Mutational analysis of a minibinder against SKP1-like protein 1A

The target is SKP1-like protein 1A from Ipomoea.

Target sequence: MSSSGANDGEKMVRLRTNDGEEFEVAESVAALSQTIKFVVEDSSMGENSVIPLPKVDGETLAKILEYCEVHTAAGKTNAEKKEFDQKFVEVEQAELYVLLTAADYLAISELKEKLVRRVVDMIKGKTPEEIRKTFNMENDLSPEEEEEIRNENPWAL

Starting binder sequence: SEEIEALRELAERLRELQRKGRVKAVLLGINEERGRVLMAAQTPSGRKAPAEVAGVRDEVAFRLMLEVMRALFEEFIEELERAQ

Backbone model:
């Protein structure tokens, strides 16, 4: 059984990732992505057209499409969706960032909000340095800038 | 941008709580061109919600981190309002 959506007269959307993997999903599933929905609605696409997704790879898109299929399935209860979502965001921080970036690119608002919430949970109580390490960010504040902030706001640092 | 304005609105909510004595200090510093945001708040008891984002040169990454900061401070404000 393939991972494609219902084939009961519903139109299919074909997607190609930056590493060349191709996916076929129901239009209703793809429509959770405003990015894909906009392309489908604004183009005179034939059934053989493929929508390129240059900012997401196949492994990541597969996970995101699984989320979309669960959230469009007629037979899933709210409790089942919540359980799926909890497991979906329980990933290592590097993967969480990849998923968040892809959900943002694809403009899947509800998924993006859940991923943002998970990031908040990971950083609560951490120092700025710990947060920068979590997200592989650089501290480009000069010693002078840090001193200015500390002098005006000793409580903040 | 929408994300920066959301943080400014949250900072104003925190300043209003400060006027009511529920928040001692509020800081918001933004340098969009350098990809830097510092937002922090402190209660009279000394509890803090500091968050700093620096060195984020990618515009998409910066915007996403602003959204994370927004959610963090919304939660902080909700906790303050609930704790009364």
């Amino acid at each position: 059984m393939s991972s494609s959506g219902a084939n009961d007269g519903e139109k299919m959307v074909r997607l190609r990732t930056n590493d060349g993997e191709e996916f076929e999903v129901a239009e209703s599933v793809a429509a959770l992505s405003q990015t894909i929905k906009f392309v489908v609605e604004d183009s005179s696409m034939g059934e053989n057209s493929v929508i390129p997704l240059p900012k997401v790879d196949g492994e990541t898109l597969a996970k995101i499409l699984e989320y979309c299929e669960v959230h469009t399935a007629a037979g899933k209860t709210n409790a089942e969706k919540k359980e799926f979502d909890q497991k979906f965001v329980e990933v290592e921080q590097a993967e969480l960032y990849v998923l968040l970036t892809a959900a943002d690119y694809l403009a899947i608002s509800e998924l993006k909000e859940k991923l943002v919430r998970r990031v908040v949970d990971m950083i609560k109580g951490k120092t700025p340095e710990e947060i920068r390490k979590t997200f592989n960010m650089e501290n480009d504040l000069s010693p002078e800038e840090e001193e200015e902030i500390r002098n005006e706001n000793p409580w903040a640092l | 941008s929408e994300e920066i304005e959301a943080l400014r609105e949250l900072a104003e909510r925190l300043r209003e709580l400060q006027r009511k004595g529920r928040v001692k200090a509020v800081l918001l510093g933004i340098n969009e061109e350098r990809g830097r945001v510092l937002m922090a708040a402190q209660t009279p008891s000394g509890r803090k919600a500091p968050a700093e984002v620096a060195g984020v040169r990618d515009e998409v990454a910066f915007r996403l981190m602003l959204e994370v900061m927004r959610a963090l401070f919304e939660e902080f404000i909700e906790e303050l309002e609930r704790a009364q």

All structures and changes in binding are computed, not measured.

Variant 1. Binder arginine 63 is mutated to glutamate, leucine 64 to tyrosine and leucine 72 to arginine, all in helix 2. Arg63 forms a salt bridge with target Asp104, Leu64 packs against target Leu100, Thr101 and Asp104, and Leu72 against target Val120. Under these mutations, predicted affinity falls sharply, and no reliable complex emerges. Charge repulsion at Asp104 and disrupted hydrophobic packing are plausible causes.

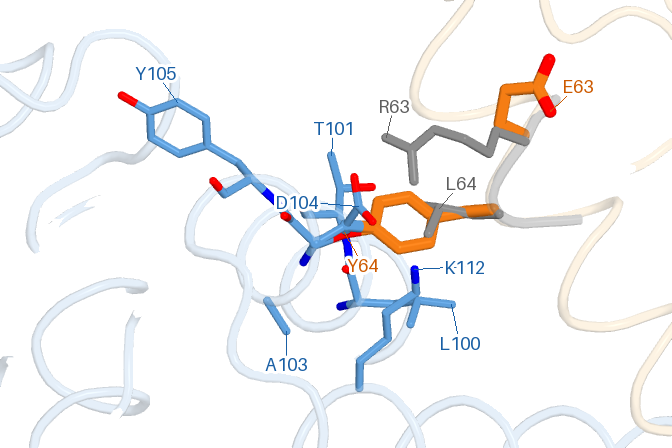
Leucine 64 to tyrosine and arginine 63 to glutamate near target Leu100, Thr101, Asp104 and Lys112, with old side chains gray, new ones orange and target residues blue. In every panel, a dashed line is a polar contact in that particular model; the discussion ignores those that don't recur across predictions.

Variant 2. Arginine 36, in binder strand 2, becomes histidine. The arginine hydrogen-bonds to the backbone of target Asp140, touches Leu141 and pairs with Glu145. Engineered into the parent sequence, the mutation tightens predicted binding and is carried forward. His36 gives up the polar contacts and rests on target Leu141 and Ile149, suggesting that a compact ring suits this hydrophobic patch.

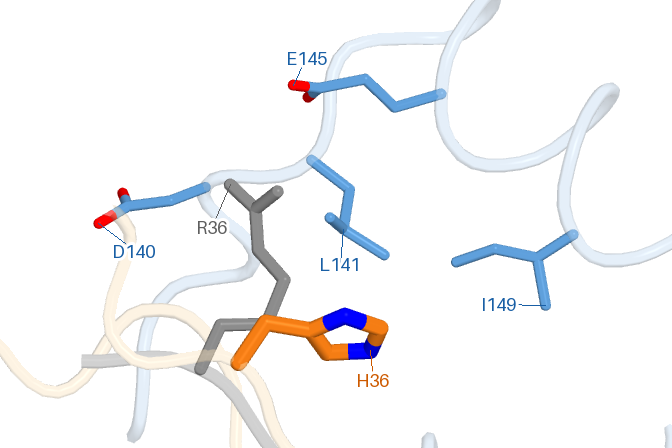
Arginine 36 to histidine, with target Asp140, Leu141, Glu145 and Ile149.

Variant 3. Valine 68, which packs from binder helix 2 against target Val119, becomes tryptophan. This binder is predicted to bind more weakly than the parent sequence. Trp68 additionally reaches target Ile123, Phe135 and Met137, but binder Met65 shifts from Phe135 to Met137. The large indole probably crowds its neighbor.

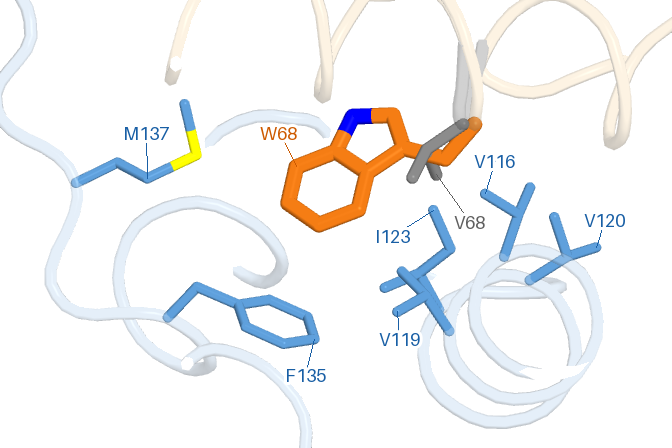
Valine 68 to tryptophan, with target Val119, Ile123, Phe135 and Met137.

Variant 4. Binder lysine 48 becomes isoleucine, alanine 71 phenylalanine and isoleucine 77 valine. Lys48, in strand 3, hydrogen-bonds to the backbone of target Trp155; in helix 2, Ala71 lies against target Arg117 and Ile77 has no lasting contact. So edited, the binder is expected to bind far less strongly, and its placement is uncertain. Isoleucine cannot donate the lysine's hydrogen bond, and phenylalanine may not fit beside Arg117.

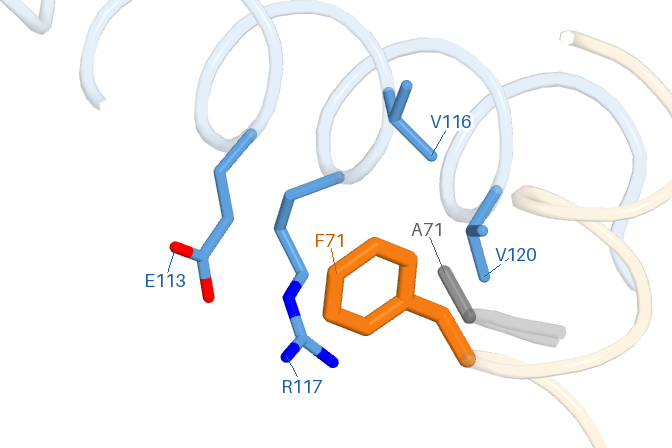
Alanine 71 to phenylalanine, with target Val116, Arg117 and Val120.

Variant 5. Binder alanine 25 becomes leucine, lysine 48 histidine and glutamate 52 aspartate. Ala25 (strand 1) and Lys48 engage target Trp155, while Glu52 (strand 3) touches target Pro128 and pairs with Arg132. Modelled affinity moves steeply downward. Asp52 retains these contacts, but Leu25 and His48 disengage, which points tentatively to the Trp155 site.

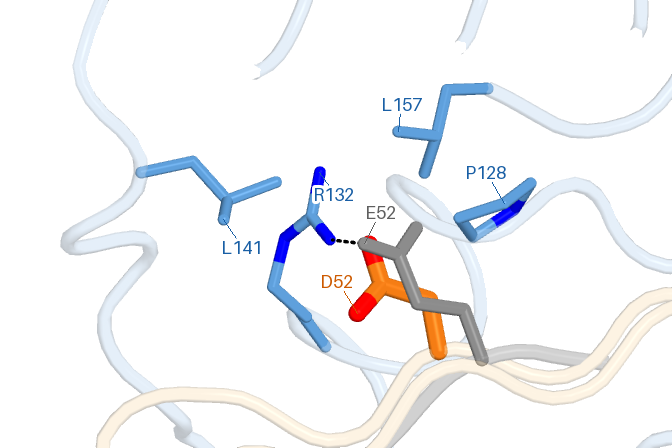
Glutamate 52 to aspartate, with target Pro128 and Arg132.

Variant 6. Binder alanine 41 becomes glycine, arginine 57 methionine and valine 60 leucine. Ala41 (strand 2) grazes target Trp155, Arg57 (a loop) pairs with Asp140, and Val60 (helix 2) grazes Asp104. The mutations greatly loosen predicted binding. Met57 trades its salt bridge for packing on target Met137, Leu60 remains peripheral, and binder Glu52 loses its bridge to target Arg132. Lost charge pairing may be responsible, as may a strand made more flexible by glycine.

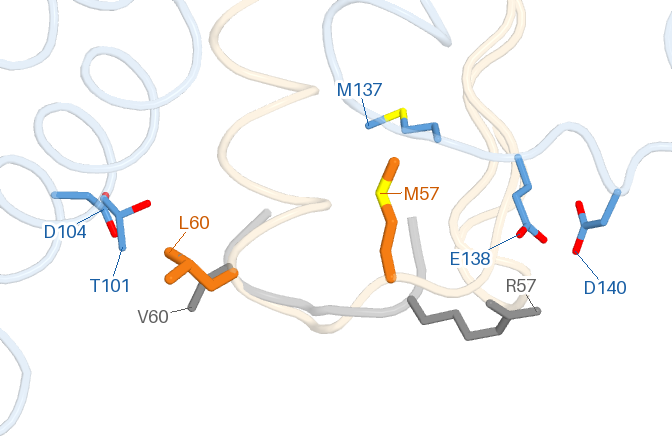
Arginine 57 to methionine and valine 60 to leucine, with target Thr101, Asp104, Met137 and Asp140.

Variant 7. Binder glycine 55 becomes proline, glutamate 75 aspartate and glutamate 79 glutamine. Gly55 sits in a loop near target Glu138 and Asp140; from helix 2, Glu75 pairs with target Arg117 and Lys124, and Glu79 with Lys124. This binder is computed to bind more weakly than the parent sequence. Pro55 packs against Asp140 and Asp75 keeps its salt bridges, but Gln79 loses contact. Reduced charge complementarity or a stiffened loop could account for this.

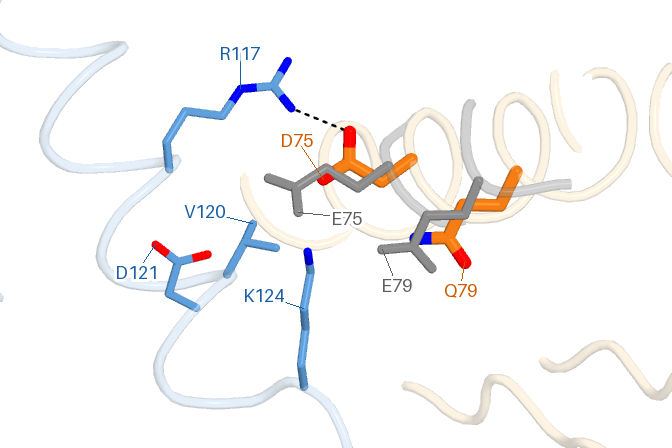
Glutamate 75 to aspartate and glutamate 79 to glutamine, with target Arg117 and Lys124.

Variant 8. Binder lysine 48, the hydrogen-bond donor to the backbone of target Trp155, becomes phenylalanine. With this mutation alone, the binder is expected to bind much less strongly. Phe48 merely brushes target Ala156. The site apparently needs a long, positively charged donor, consistent with variants 4 and 5.

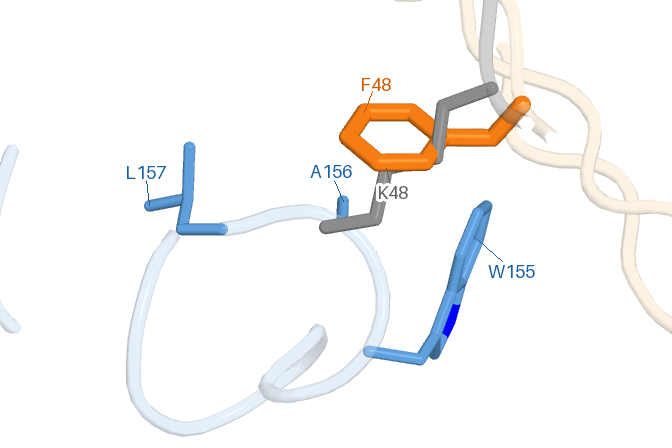
Lysine 48 to phenylalanine, with target Trp155, Ala156 and Leu157.

Variant 9. Binder arginine 34 becomes threonine, alanine 41 tyrosine and arginine 57 histidine. The loop residues Arg34 and Arg57 pair with target Glu145 and Asp140, respectively, and Ala41 grazes Trp155. Predicted affinity drops substantially. Thr34 loses contact, His57 offers Asp140 only a hydrogen bond, Tyr41 adds no real packing, and binder Glu52 no longer pairs with target Arg132. This acidic stretch may favor positive partners, although tyrosine's bulk could also contribute.

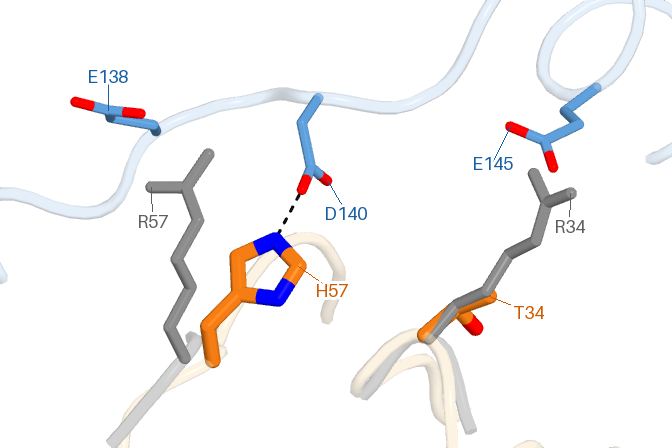
Arginine 57 to histidine and arginine 34 to threonine, with target Glu138, Asp140 and Glu145.

Variant 10. Binder proline 50 becomes valine, alanine 54 serine and methionine 65 phenylalanine. In strand 3, Pro50 lightly touches target Lys126, Ile131 and Ala156, and Ala54 the region around Glu138; Met65, in helix 2, packs against target Phe135. The mutations tighten predicted binding, and all enter the parent sequence. Val50 rests on target Pro128, Ser54 hydrogen-bonds to the backbone of Glu138 and Asp140, and Phe65 spans Phe135 and Met137. Binder Gly55 also gains a backbone hydrogen bond to Asp140. Loop anchoring and fuller packing may both help.

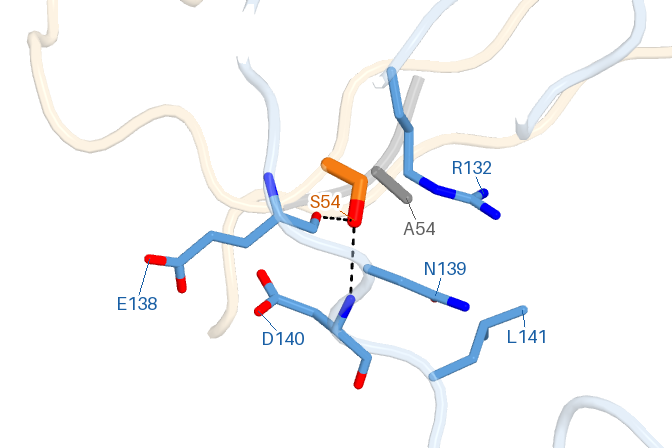
Alanine 54 to serine, with target Arg132, Glu138, Asn139 and Asp140.

Variant 11. Binder glycine 29 becomes glutamine, glutamine 42 leucine and valine 56 glutamate. Gly29 (strand 1) has no stable contact, Gln42 (strand 2) lies against target Trp155, and Val56 (a loop) against Met137. This binder is predicted to bind more strongly and becomes the parent sequence. Gln29 reaches target Ile149, Leu42 gives Trp155 a nonpolar partner, and binder Val53 takes over Met137 as Glu56 disengages. Improved packing by the sheet is a likely reason, though no mutation is isolated.

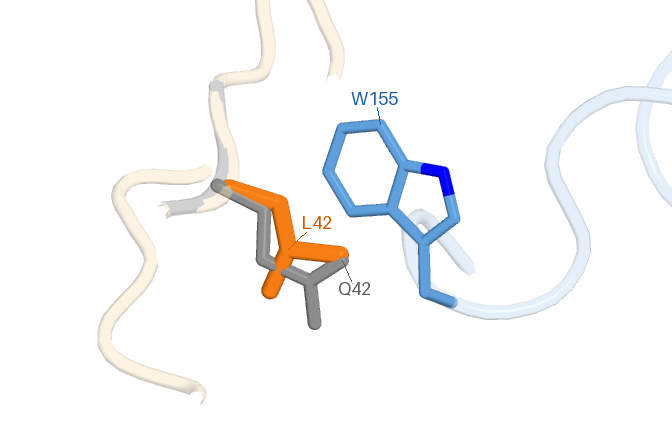
Glutamine 42 to leucine, with target Trp155.

Variant 12. Alanine 61, which packs from binder helix 2 against target Tyr97, becomes threonine. The edited binder is expected to bind about as strongly, and the parent sequence stands. Thr61 adds a hydrogen bond to Tyr97, but binder Leu64 loses target Thr101, so the changes may cancel.

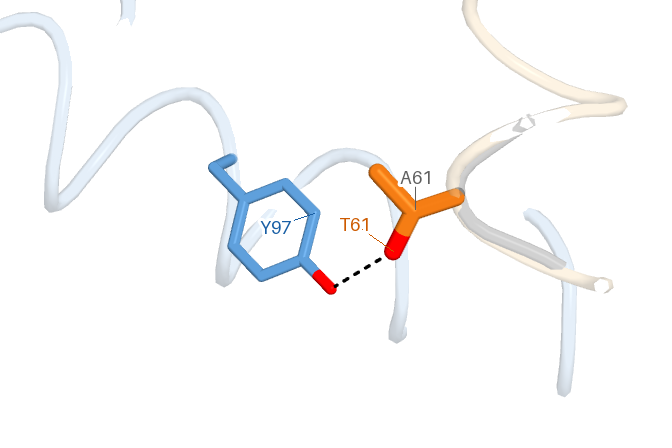
Alanine 61 to threonine, with target Tyr97.

Variant 13. Binder alanine 40 becomes aspartate, leucine 42 isoleucine and leucine 64 valine. Ala40 and Leu42 face target Trp155 from strand 2, and Leu64 covers target Leu100, Thr101 and Asp104. Computed affinity moves downward. Asp40 and Ile42 still touch Trp155, but binder Lys48 loses its hydrogen bond there, and the shorter Val64 misses Thr101. A carboxylate against the indole is probably unfavorable.

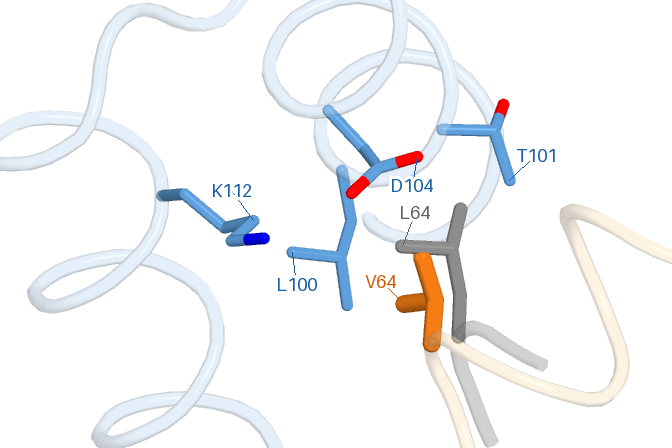
Leucine 64 to valine, with target Leu100, Thr101 and Asp104.

Variant 14. Binder lysine 48 becomes methionine, valine 53 tyrosine and glutamate 75 tyrosine. These residues engage, in order, the backbone of target Trp155, the side chain of Met137, and the basic pair Arg117 and Lys124. The mutations severely loosen predicted binding, leaving no dependable model of the complex. Removing the charges at positions 48 and 75 plausibly frees widely separated anchors.

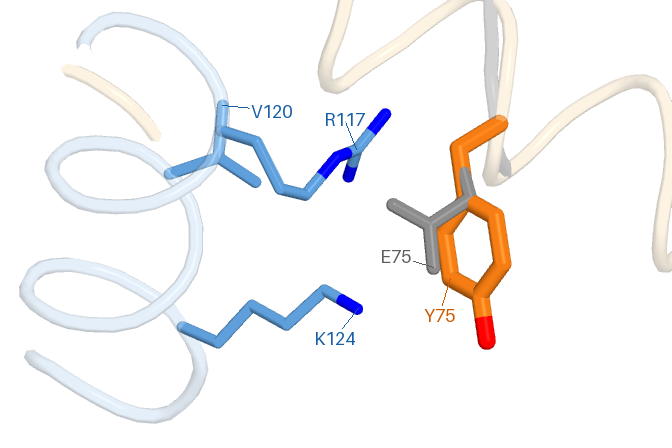
Glutamate 75 to tyrosine, overlaid on the parent's pose, with target Arg117, Val120 and Lys124.

Variant 15. Alanine 41, in binder strand 2 and only marginally touching target Trp155, becomes isoleucine. This binder is predicted to bind far more weakly than the parent sequence. Ile41 remains marginal, so its own contacts do not explain the result. Binder Gln29 loses target Ile149 and binder His36 loses target Leu141, suggesting that the larger side chain shifts the sheet.

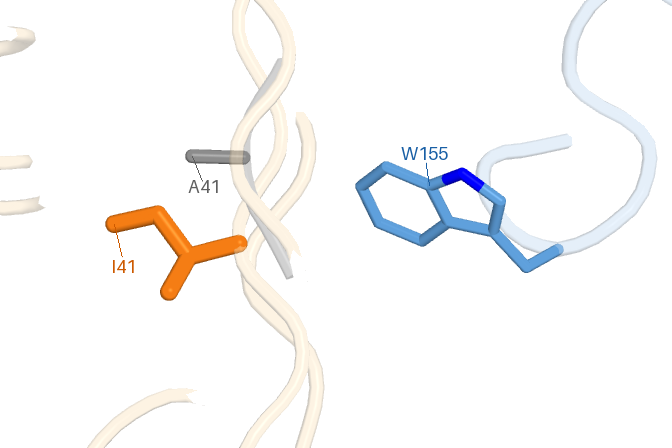
Alanine 41 to isoleucine, with target Trp155.

Variant 16. Binder alanine 25 becomes isoleucine, glutamate 52 aspartate and glutamate 67 valine. Ala25 packs against target Trp155, Glu52 engages Pro128 and Arg132, and Glu67 (helix 2) pairs with Lys112 close to Asp104. So edited, the binder is expected to bind far less strongly, with no trustworthy binding orientation. As in variant 5, enlarging position 25 or shortening position 52 may contribute, as may removing Lys112's partner.

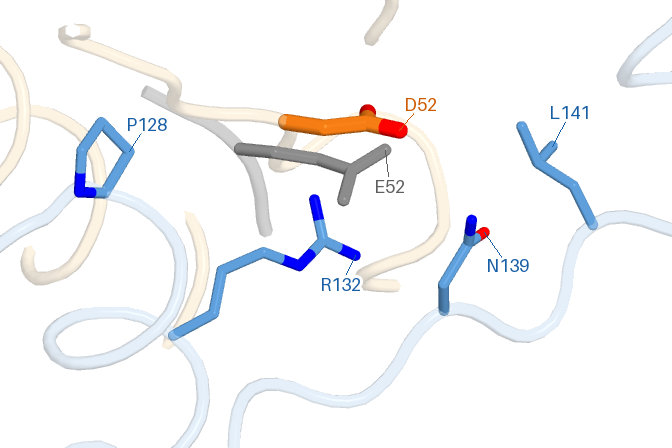
Glutamate 52 to aspartate, with target Pro128 and Arg132.

Variant 17. Binder leucine 17 becomes histidine, glutamate 52 phenylalanine and arginine 57 asparagine. Leu17 (helix 1) has no persistent target contact, while Glu52 pairs with target Arg132 and Arg57 with Asp140. Predicted affinity declines. Phe52 moves to target Leu141, and neither His17 nor Asn57 holds a contact. The new packing probably fails to replace the salt bridges.

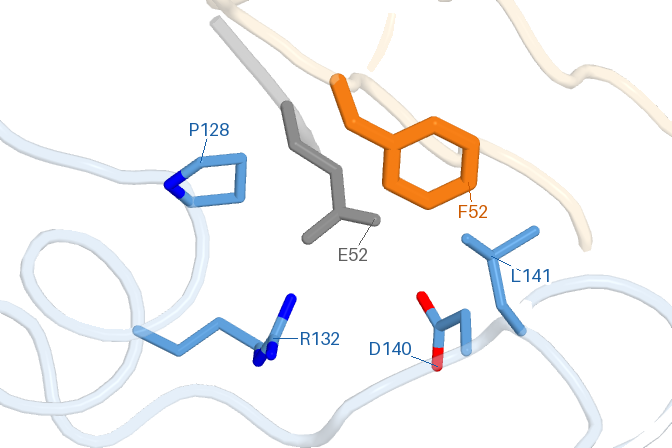
Glutamate 52 to phenylalanine, with target Pro128, Arg132 and Leu141.

The best design is variant 11, which carries the mutations of variants 2, 10 and 11. It is predicted to bind far more strongly than the starting binder, through a confidently modelled interface.

Final binder sequence: SEEIEALRELAERLRELQRKGRVKAVLLQINEERGHVLMAALTPSGRKAVAEVSGERDEVAFRLFLEVMRALFEEFIEELERAQ

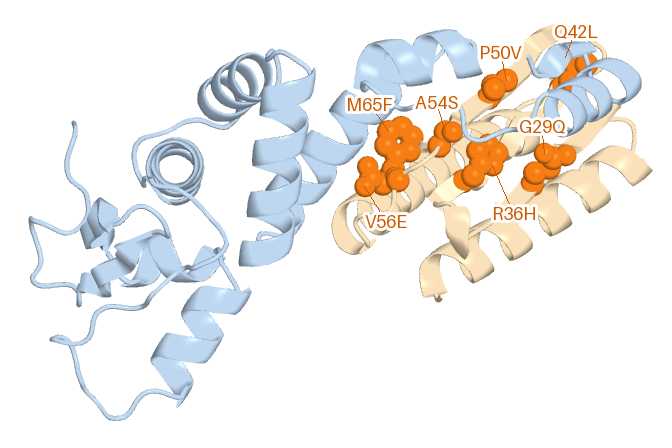
The final complex, with the target pale blue, the binder pale orange and side chains that differ from the start as orange spheres.

The predictions favor close nonpolar packing bordered by complementary charges, although many positions were changed only in combination. Target Trp155 is best met by binder Ala25, Ala40 and Leu42, with Lys48 bonding to its backbone. Binder His36 and Gln29 cover target Leu141 and Ile149, and a small hydroxyl side chain at binder position 54 suits the backbone of target Glu138 and Asp140. Along helix 2, binder Leu64, Phe65, Val68 and Leu72 supply hydrophobic partners for target Leu100, Phe135, Met137, Val119 and Val120.

The favored designs keep binder Arg34, Arg57 and Arg63 opposite target Glu145, Asp140 and Asp104, and binder Glu52, Glu67 and Glu75 opposite target Arg132, Lys112 and the Arg117–Lys124 pair. The predictions argue most directly against replacing binder Lys48 or adding bulk at positions 41 and 68, and more tentatively against enlarging Ala25, charging position 40 or removing the salt bridges of Glu52 and Arg57.